Side-chain swaps in a nanobody directed at an archaeal CASTOR ACT domain-containing protein

The target was a CASTOR ACT domain-containing protein from Archaea, or possibly one domain of it, with the sequence: MKLDEFRKKVEIKASVSPKRYVIAKLKDCPASSEKVFALIKDGNEITVIAEENHGLETIEEEKSFRIVSFETKLPFELVGFLAHIATLLAEKDISIFAISAYSTDHILVKEDCLEKTLKILRADGVKIIKN

The starting binder was a nanobody, numbered here sequentially along its chain: QVQLQESGGGLVQAGGSLRLSCAASGNIDDIIERGWYRQAPGKEREFVASIGLMGYIKYADSVKGRFTISRDNAKNTVYLQMNSLKPEDTAVYYCAVDDIDDGSAFEDDYYWGQGTQVTVSS

Predicted complex (target, then binder):
Amino acid sequence: MKLDEFRKKVEIKASVSPKRYVIAKLKDCPASSEKVFALIKDGNEITVIAEENHGLETIEEEKSFRIVSFETKLPFELVGFLAHIATLLAEKDISIFAISAYSTDHILVKEDCLEKTLKILRADGVKIIKN
Amino acid sequence: QVQLQESGGGLVQAGGSLRLSCAASGNIDDIIERGWYRQAPGKEREFVASIGLMGYIKYADSVKGRFTISRDNAKNTVYLQMNSLKPEDTAVYYCAVDDIDDGSAFEDDYYWGQGTQVTVSS
């Protein structure tokens, strides 16, 4: 299914995390934590996305992210959604960290880029939901 | 910082057509949305149509199917093709642009053109 066809039938919605997050490199896989949003073990390293006060030992971390979560279910046959979002934000020099979950996508942006990110998404027809 | 020049307004009979143009100049690199609003006498300014950075198009329900927004990025110009015009379309039509640096994500703070009169006679 192409994105243009999908968007004729479904309004794309997004919300913004109330908390700040870090993206961090870990030495070892952590114990379960309510402050972990995502964990990636790719065989070369362990990456975590976690709340700023996560309490984990990290090798390196990048701080001051907010998560923009798309609240619309994205079917697996949908083509080009993440590419569209990334291209849209790249046109205005906004760096993102993207992650796809089973039902939808999320992007992390630096907090000082958040307002610009939301303005661009609104202009692209994404409805921003206050939660 | 952004200058907008509207053209194409006028007087037409009901059922007729007009094409509005709005050329942008000045600090245009940060524009993320372009569009048209209108204001009839004694009424508030209302949204008509817009086109976003990557071509996402929005229309007010009252004009959908009759009006078409388009753009020419090389000329920094946005167009409004107005077909099947009705007397209730009579208004001053304003070009509007939204800049990535103006206002907040939840407040619209547009640059406005001077307006062009569209009058549809019955």

All structures and binding effects described below were computed predictions, and none was measured.

In the first candidate, the binder was altered in CDR3 by Asp101Asn/Ser104Thr, and its predicted grip on the target tightened. Asp101 had formed a salt bridge with target Lys116, which the neutral asparagine replaced with a hydrogen bond. Thr104, like the serine before it, only grazed target Glu115 and Lys119, and it now brushed Arg122 too. These small differences did not explain the gain or assign it to either swap. Both were carried forward, and this candidate became the parent, the best design so far and the basis for further swaps.

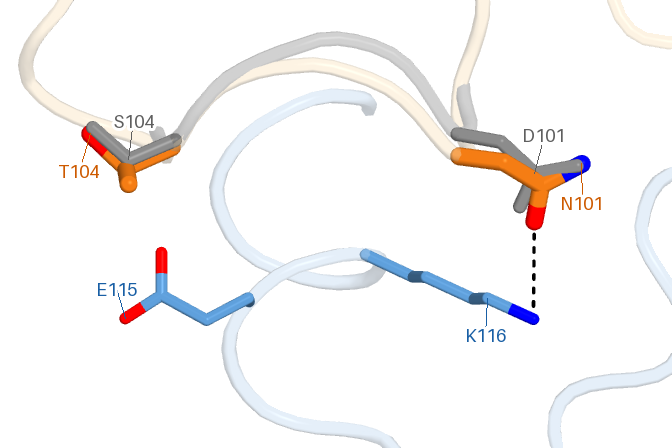
Asp101Asn/Ser104Thr, with the old side chains in gray, the new ones in orange and target Glu115 and Lys116 in blue. The close-ups each come from a single predicted structure, whose polar contacts are dashed; the text counts only contacts that most of the models share.

Under Tyr56Thr/Glu107Trp, the modelled interaction was strongly disfavored. In the parent, Tyr56 of CDR2 lay against target Arg7, Asp124 and Gly125, whereas Glu107 of CDR3 scarcely reached target Arg122. The candidate could not be placed reliably on the target. Loss of the broad tyrosine ring was a plausible cause, though the bulky tryptophan may have contributed.

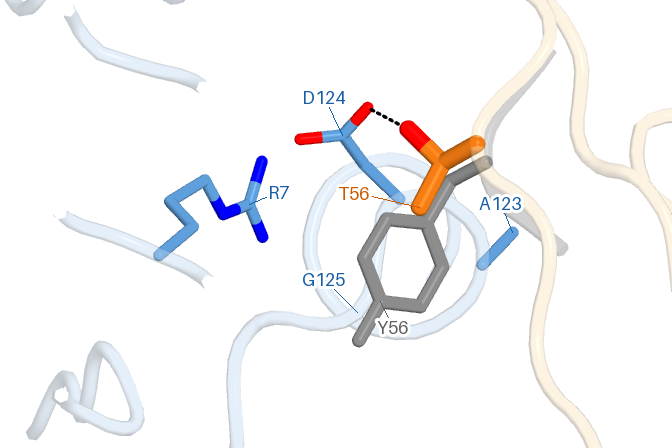
Tyr56Thr beside target Arg7, Ala123, Asp124 and Gly125.

For Asn101Tyr, predicted affinity fell sharply relative to the parent. The tyrosine rested against target Lys116 but lacked the hydrogen bond that asparagine had made to it. Since aspartate had also engaged this lysine, the position appeared to suit a short side chain able to accept a hydrogen bond.

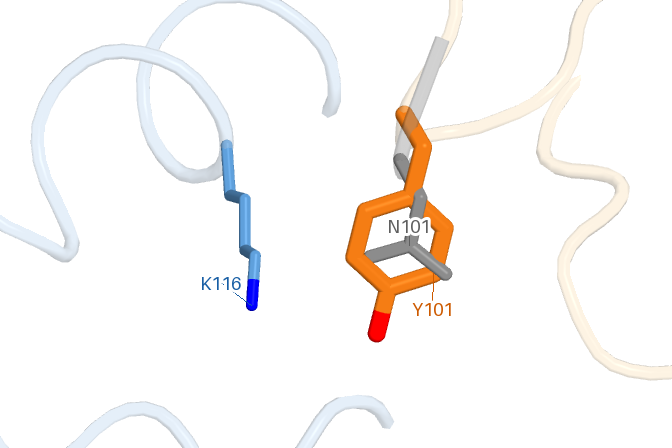
Asn101Tyr beside target Lys116.

Compared with the parent, Tyr56His/Asp99Tyr/Ala105Asn/Asp108Asn was predicted to bind far more weakly. Besides shrinking the ring at position 56, it altered three contacting residues of CDR3. Asp99 had made a backbone hydrogen bond to target Lys119, Ala105 had made others to target Glu115 and Arg122, and Asp108 had formed a salt bridge with that arginine. No dependable model of the complex emerged, and no single swap could be blamed.

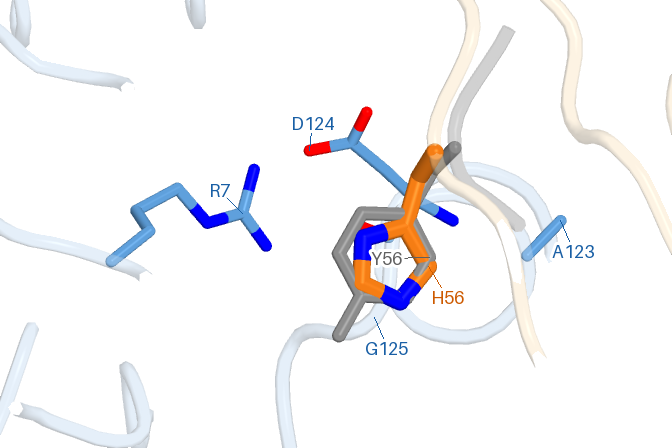
Tyr56His with target Arg7, Ala123, Asp124 and Gly125.

Taken alone, Tyr56Arg was expected to bind much less tightly than the parent. The arginine still lay along target Arg7 and Asp124, and even donated a hydrogen bond to the backbone of the latter, but it brought a positive charge close to Arg7. Hydrogen bonds between binder Lys58 and the backbone of target Arg122, and between binder Asn101 and target Lys116, disappeared. Repulsion and loss of the ring probably outweighed the new bond.

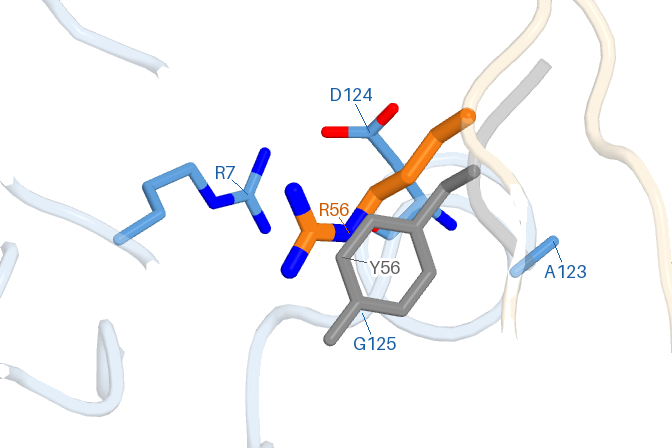
Tyr56Arg with target Arg7, Ala123, Asp124 and Gly125.

The binder was next altered by Ile31Gln/Gly52Ile/Tyr56His/Thr104Tyr, and its computed grip loosened greatly. Ile31 in CDR1, Gly52 in CDR2 and Thr104 had made only glancing contacts, the glycine with target Ala123. Added bulk there may have crowded the interface while the smaller histidine covered less of it, but the candidate's placement was too uncertain to tell.

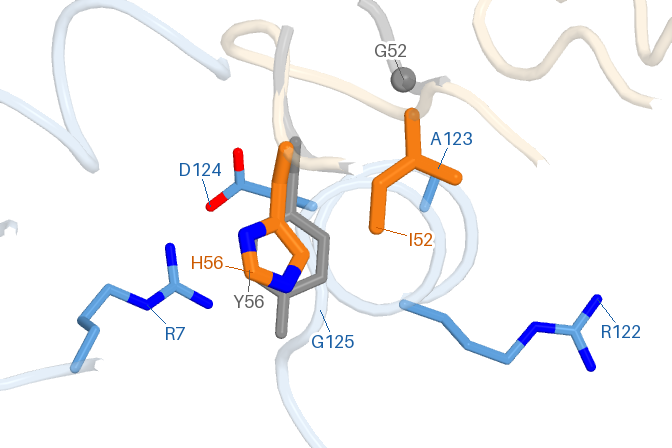
Gly52Ile/Tyr56His, laid onto the parent's pose, with target Arg7, Arg122, Ala123, Asp124 and Gly125.

Under Ala105Val, the predicted interaction was favored. Valine kept the backbone hydrogen bonds to target Glu115 and Arg122 and the contact with Leu118, and it also reached Lys119, Arg122 and Ile128. Its branched side chain seemed to fill a hollow lined by hydrophobic residues and the aliphatic stems of basic ones. Binder Thr104 settled against target Glu115, although binder Leu53 lost contact with target Leu88 and Glu91. This candidate became the parent.

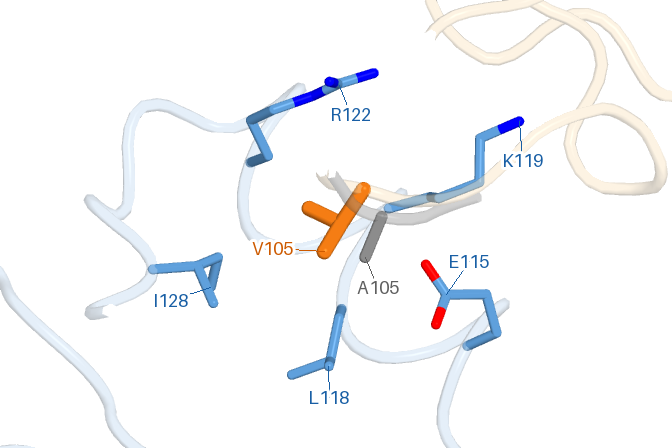
Ala105Val among target Glu115, Leu118, Lys119, Arg122 and Ile128.

For Tyr56Trp/Asp102Gly, computed affinity stayed about level. Tryptophan covered target Arg7, Asp124 and Gly125 as tyrosine had, suggesting that another large aromatic ring could serve. Gly102 in CDR3 retained the backbone hydrogen bond to target Lys119, which needed no side chain, while binder Asn101 lost its bond to target Lys116. Neither swap was kept.

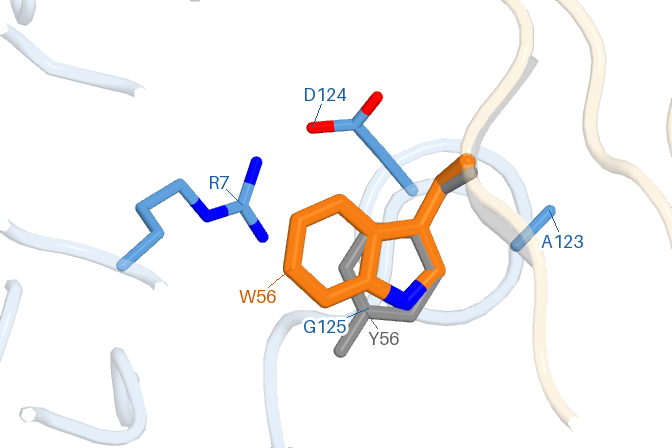
Tyr56Trp beside target Arg7, Ala123, Asp124 and Gly125.

Set against the parent, Phe106Trp was roughly equivalent in predicted binding. Either ring at this CDR3 position leaned on target Ile128 and Lys130, so the larger one apparently added little. Binder Leu53 regained contact with target Glu91, but the parent was retained.

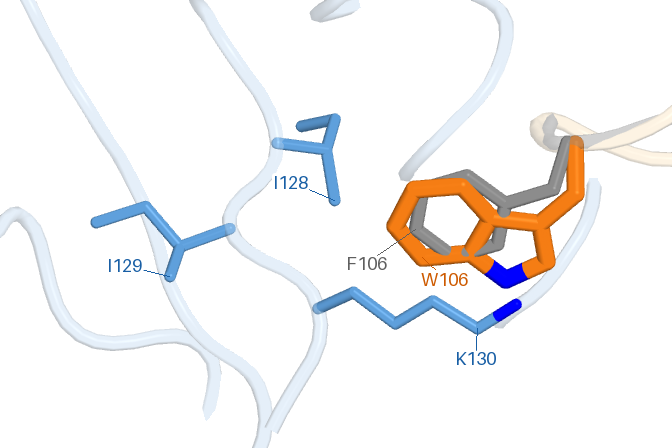
Phe106Trp beside target Ile128, Ile129 and Lys130.

Taken as a pair, Gly103Asp/Thr104Glu was expected to make binding much less tight. Both CDR3 positions had lain near target Glu115, and neither new residue held a lasting contact. Binder Val105 lost its hydrogen bond to target Glu115 and its contact with Leu118, and binder Asp98 lost a salt bridge to target Arg122. The added carboxylates may have been repelled by the glutamate, displacing the loop.

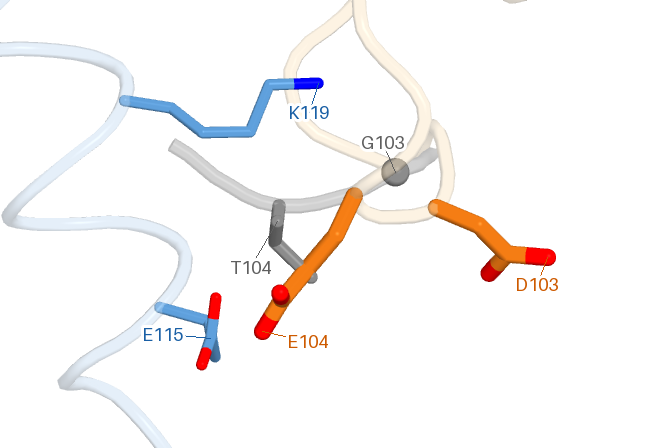
Gly103Asp/Thr104Glu with target Glu115 and Lys119.

When the binder was altered by Asp30Asn/Tyr56Lys/Asp98Phe/Gly103Pro, its predicted hold became far looser. Asp30 in CDR1 and Gly103 had been marginal contacts, but Tyr56 had lain against target Arg7, and Asp98 had paired with target Lys119 and Arg122. No reliable bound arrangement was found. Removing acids and adding a lysine opposite basic residues was probably unfavorable, and proline may have distorted CDR3.

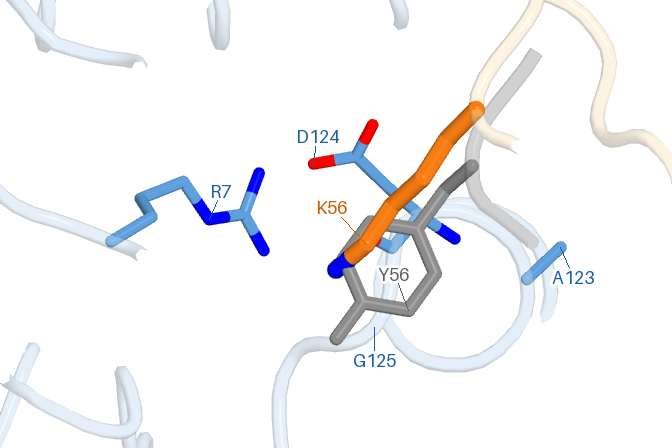
Tyr56Lys with target Arg7, Ala123, Asp124 and Gly125.

With Glu33Leu/Met54Tyr, the computed interaction was heavily disfavored. Glu33 in CDR1 had rested on target Ala123, and Met54 in CDR2 on the helical target residues Thr87 and Leu88. A rigid ring may have fitted poorly where flexible methionine had lain, but the complex was modelled too uncertainly to separate this from loss of the glutamate.

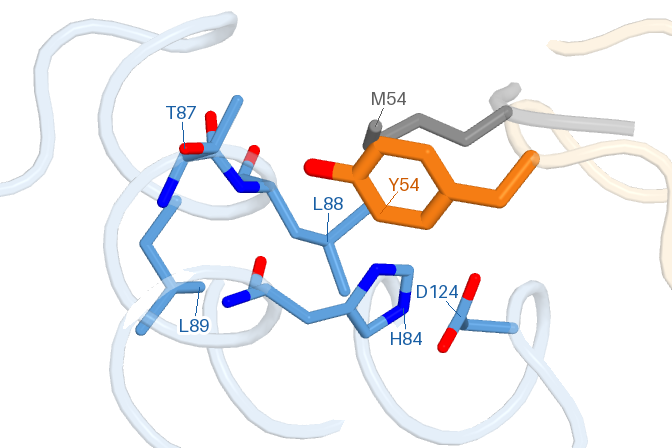
Met54Tyr, laid onto the parent's pose, with target His84, Thr87, Leu88, Leu89 and Asp124.

For Asp30Ala/Glu33Gln/Tyr56Lys/Thr104Asn, predicted affinity dropped steeply. Gln33 preserved the contact with target Ala123, but Ala30 and Lys56 found no stable partner, and Asn104 left target Glu115 for a faint contact with Arg122. Binder Lys58, Asp98 and Asn101 each lost a polar interaction, for which new packing by binder Ile32 and Leu53 apparently did not compensate. The result was consistent with position 56 disfavoring a positive charge, without isolating that effect.

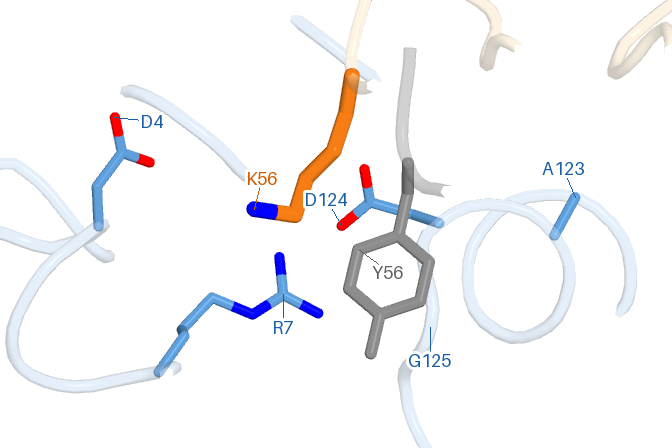
Tyr56Lys with target Asp4, Arg7, Ala123, Asp124 and Gly125.

Relative to the parent, Asp30His/Ile100Thr was computed to be a far weaker binder. Asp30 had merely skimmed target Lys92, whereas Ile100 in CDR3 had nestled among target Lys92, Lys116 and Ile120. The smaller, polar threonine would presumably fill that site poorly, although the candidate yielded no trustworthy structure and the histidine could have mattered too.

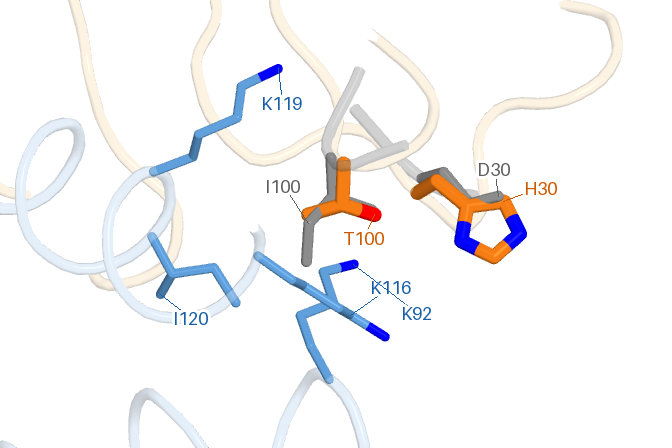
Asp30His/Ile100Thr with target Lys92, Lys116, Lys119 and Ile120.

On its own, Gly103Tyr was expected to bind much less tightly than the parent. Glycine had lightly touched target Glu115 and Lys119, and the much larger tyrosine only grazed the former. Binder Asp98, Asn101 and Thr104 lost their interactions with target Arg122, Lys116 and Glu115, respectively. Together with the earlier candidate bearing aspartate here, this suggested that the loop relied on glycine's small size or backbone freedom.

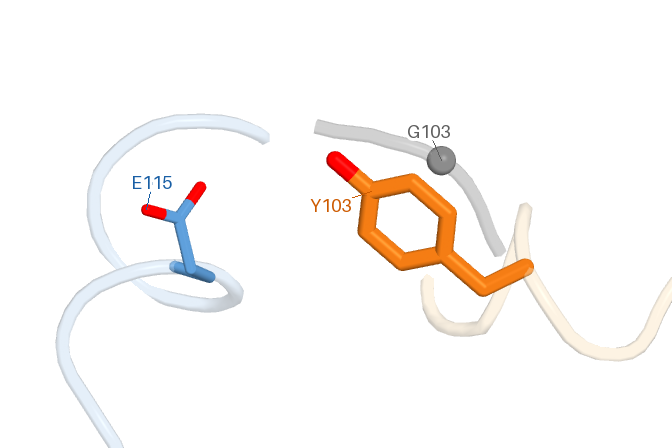
Gly103Tyr beside target Glu115.

The binder was then altered by Asp98Asn, and its modelled grip loosened. Aspartate had formed salt bridges with target Lys119 and Arg122, whereas asparagine, similar in size but neutral, kept no persistent contact, which pointed to the charge as the useful feature. A backbone hydrogen bond to target Lys119 also shifted from binder Asp99 to Ile100, and binder Asn101 and Thr104 lost their links to target Lys116 and Glu115.

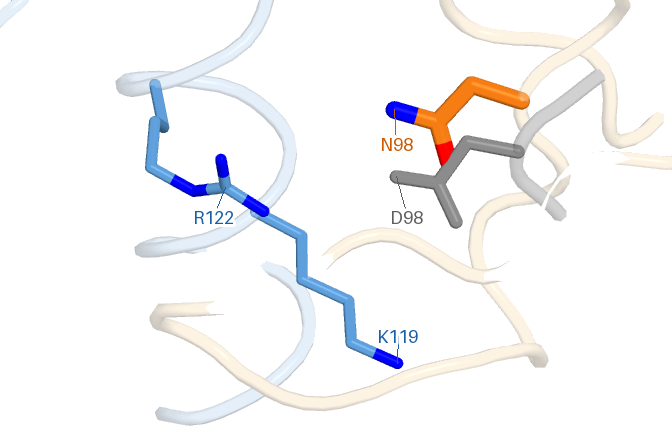
Asp98Asn beside target Lys119 and Arg122.

Under Leu53Phe/Phe106Trp/Glu107Asp/Tyr110His, the predicted interaction was favored. Leu53 in CDR2 had engaged only target Lys92, whereas phenylalanine spanned Leu88, Glu91, Lys92 and Ile120, and binder Met54 also reached target Glu91. In CDR3, Trp106 kept the existing contacts, Asp107 came just within reach of target Arg122, and His110 lost the tyrosine's slight contact with it. Binder Ile32 parted from target Ile120, and binder Asp108 lost its salt bridge. Phe53 was a plausible source of the gain, since Phe106Trp alone had been neutral, but it was never tested separately. All four swaps were kept.

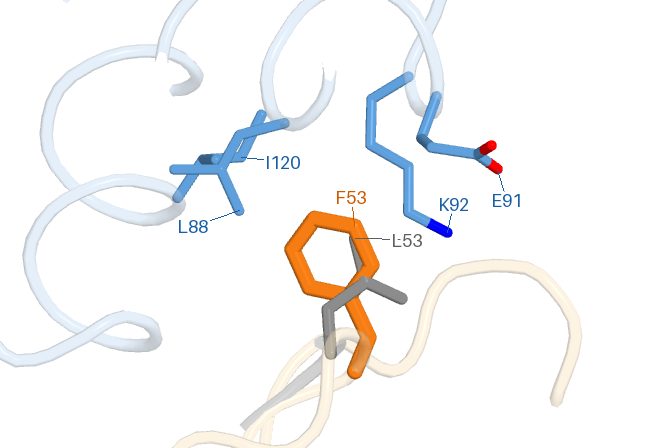
Leu53Phe among target Leu88, Glu91, Lys92 and Ile120.

This candidate was the best overall and differed from the starting nanobody by Leu53Phe/Asp101Asn/Ser104Thr/Ala105Val/Phe106Trp/Glu107Asp/Tyr110His. Its interface was modelled with confidence, and it was predicted to bind far better than the starting design.

Its sequence was: QVQLQESGGGLVQAGGSLRLSCAASGNIDDIIERGWYRQAPGKEREFVASIGFMGYIKYADSVKGRFTISRDNAKNTVYLQMNSLKPEDTAVYYCAVDDINDGTVWDDDHYWGQGTQVTVSS

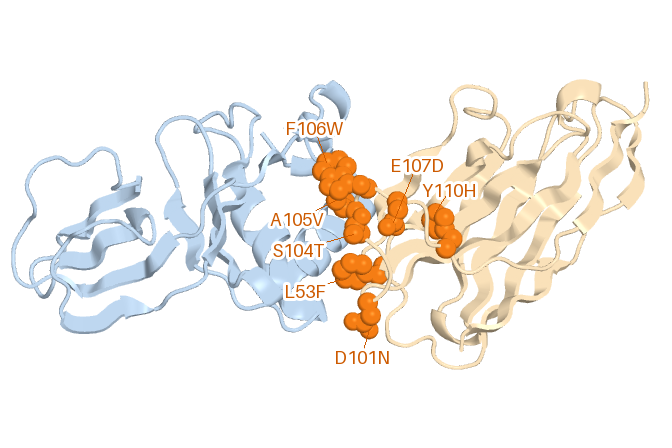
The whole final complex, with the target in pale blue, the binder in pale orange and the side chains that differ from the start as orange spheres.

Overall, the predictions favored a binder whose CDR3 met the target helix from Glu115 to Asp124 with both charge and hydrophobic packing. Single swaps supported an acid at binder position 98 opposite target Lys119 and Arg122, a short hydrogen-bonding residue at 101, glycine at 103 and valine at 105, with either phenylalanine or tryptophan at 106. In CDR2 they favored a large aromatic ring at 56, against target Arg7, Asp124 and Gly125. Phe53, Met54 and Ile100 of the binder supplied further hydrophobic contact, although the evidence for them came only from combined swaps. The predictions argued against a positive charge near target Arg7, bulky rings at binder positions 101 and 103, neutralizing binder Asp98 and, less directly, placing acids beside target Glu115.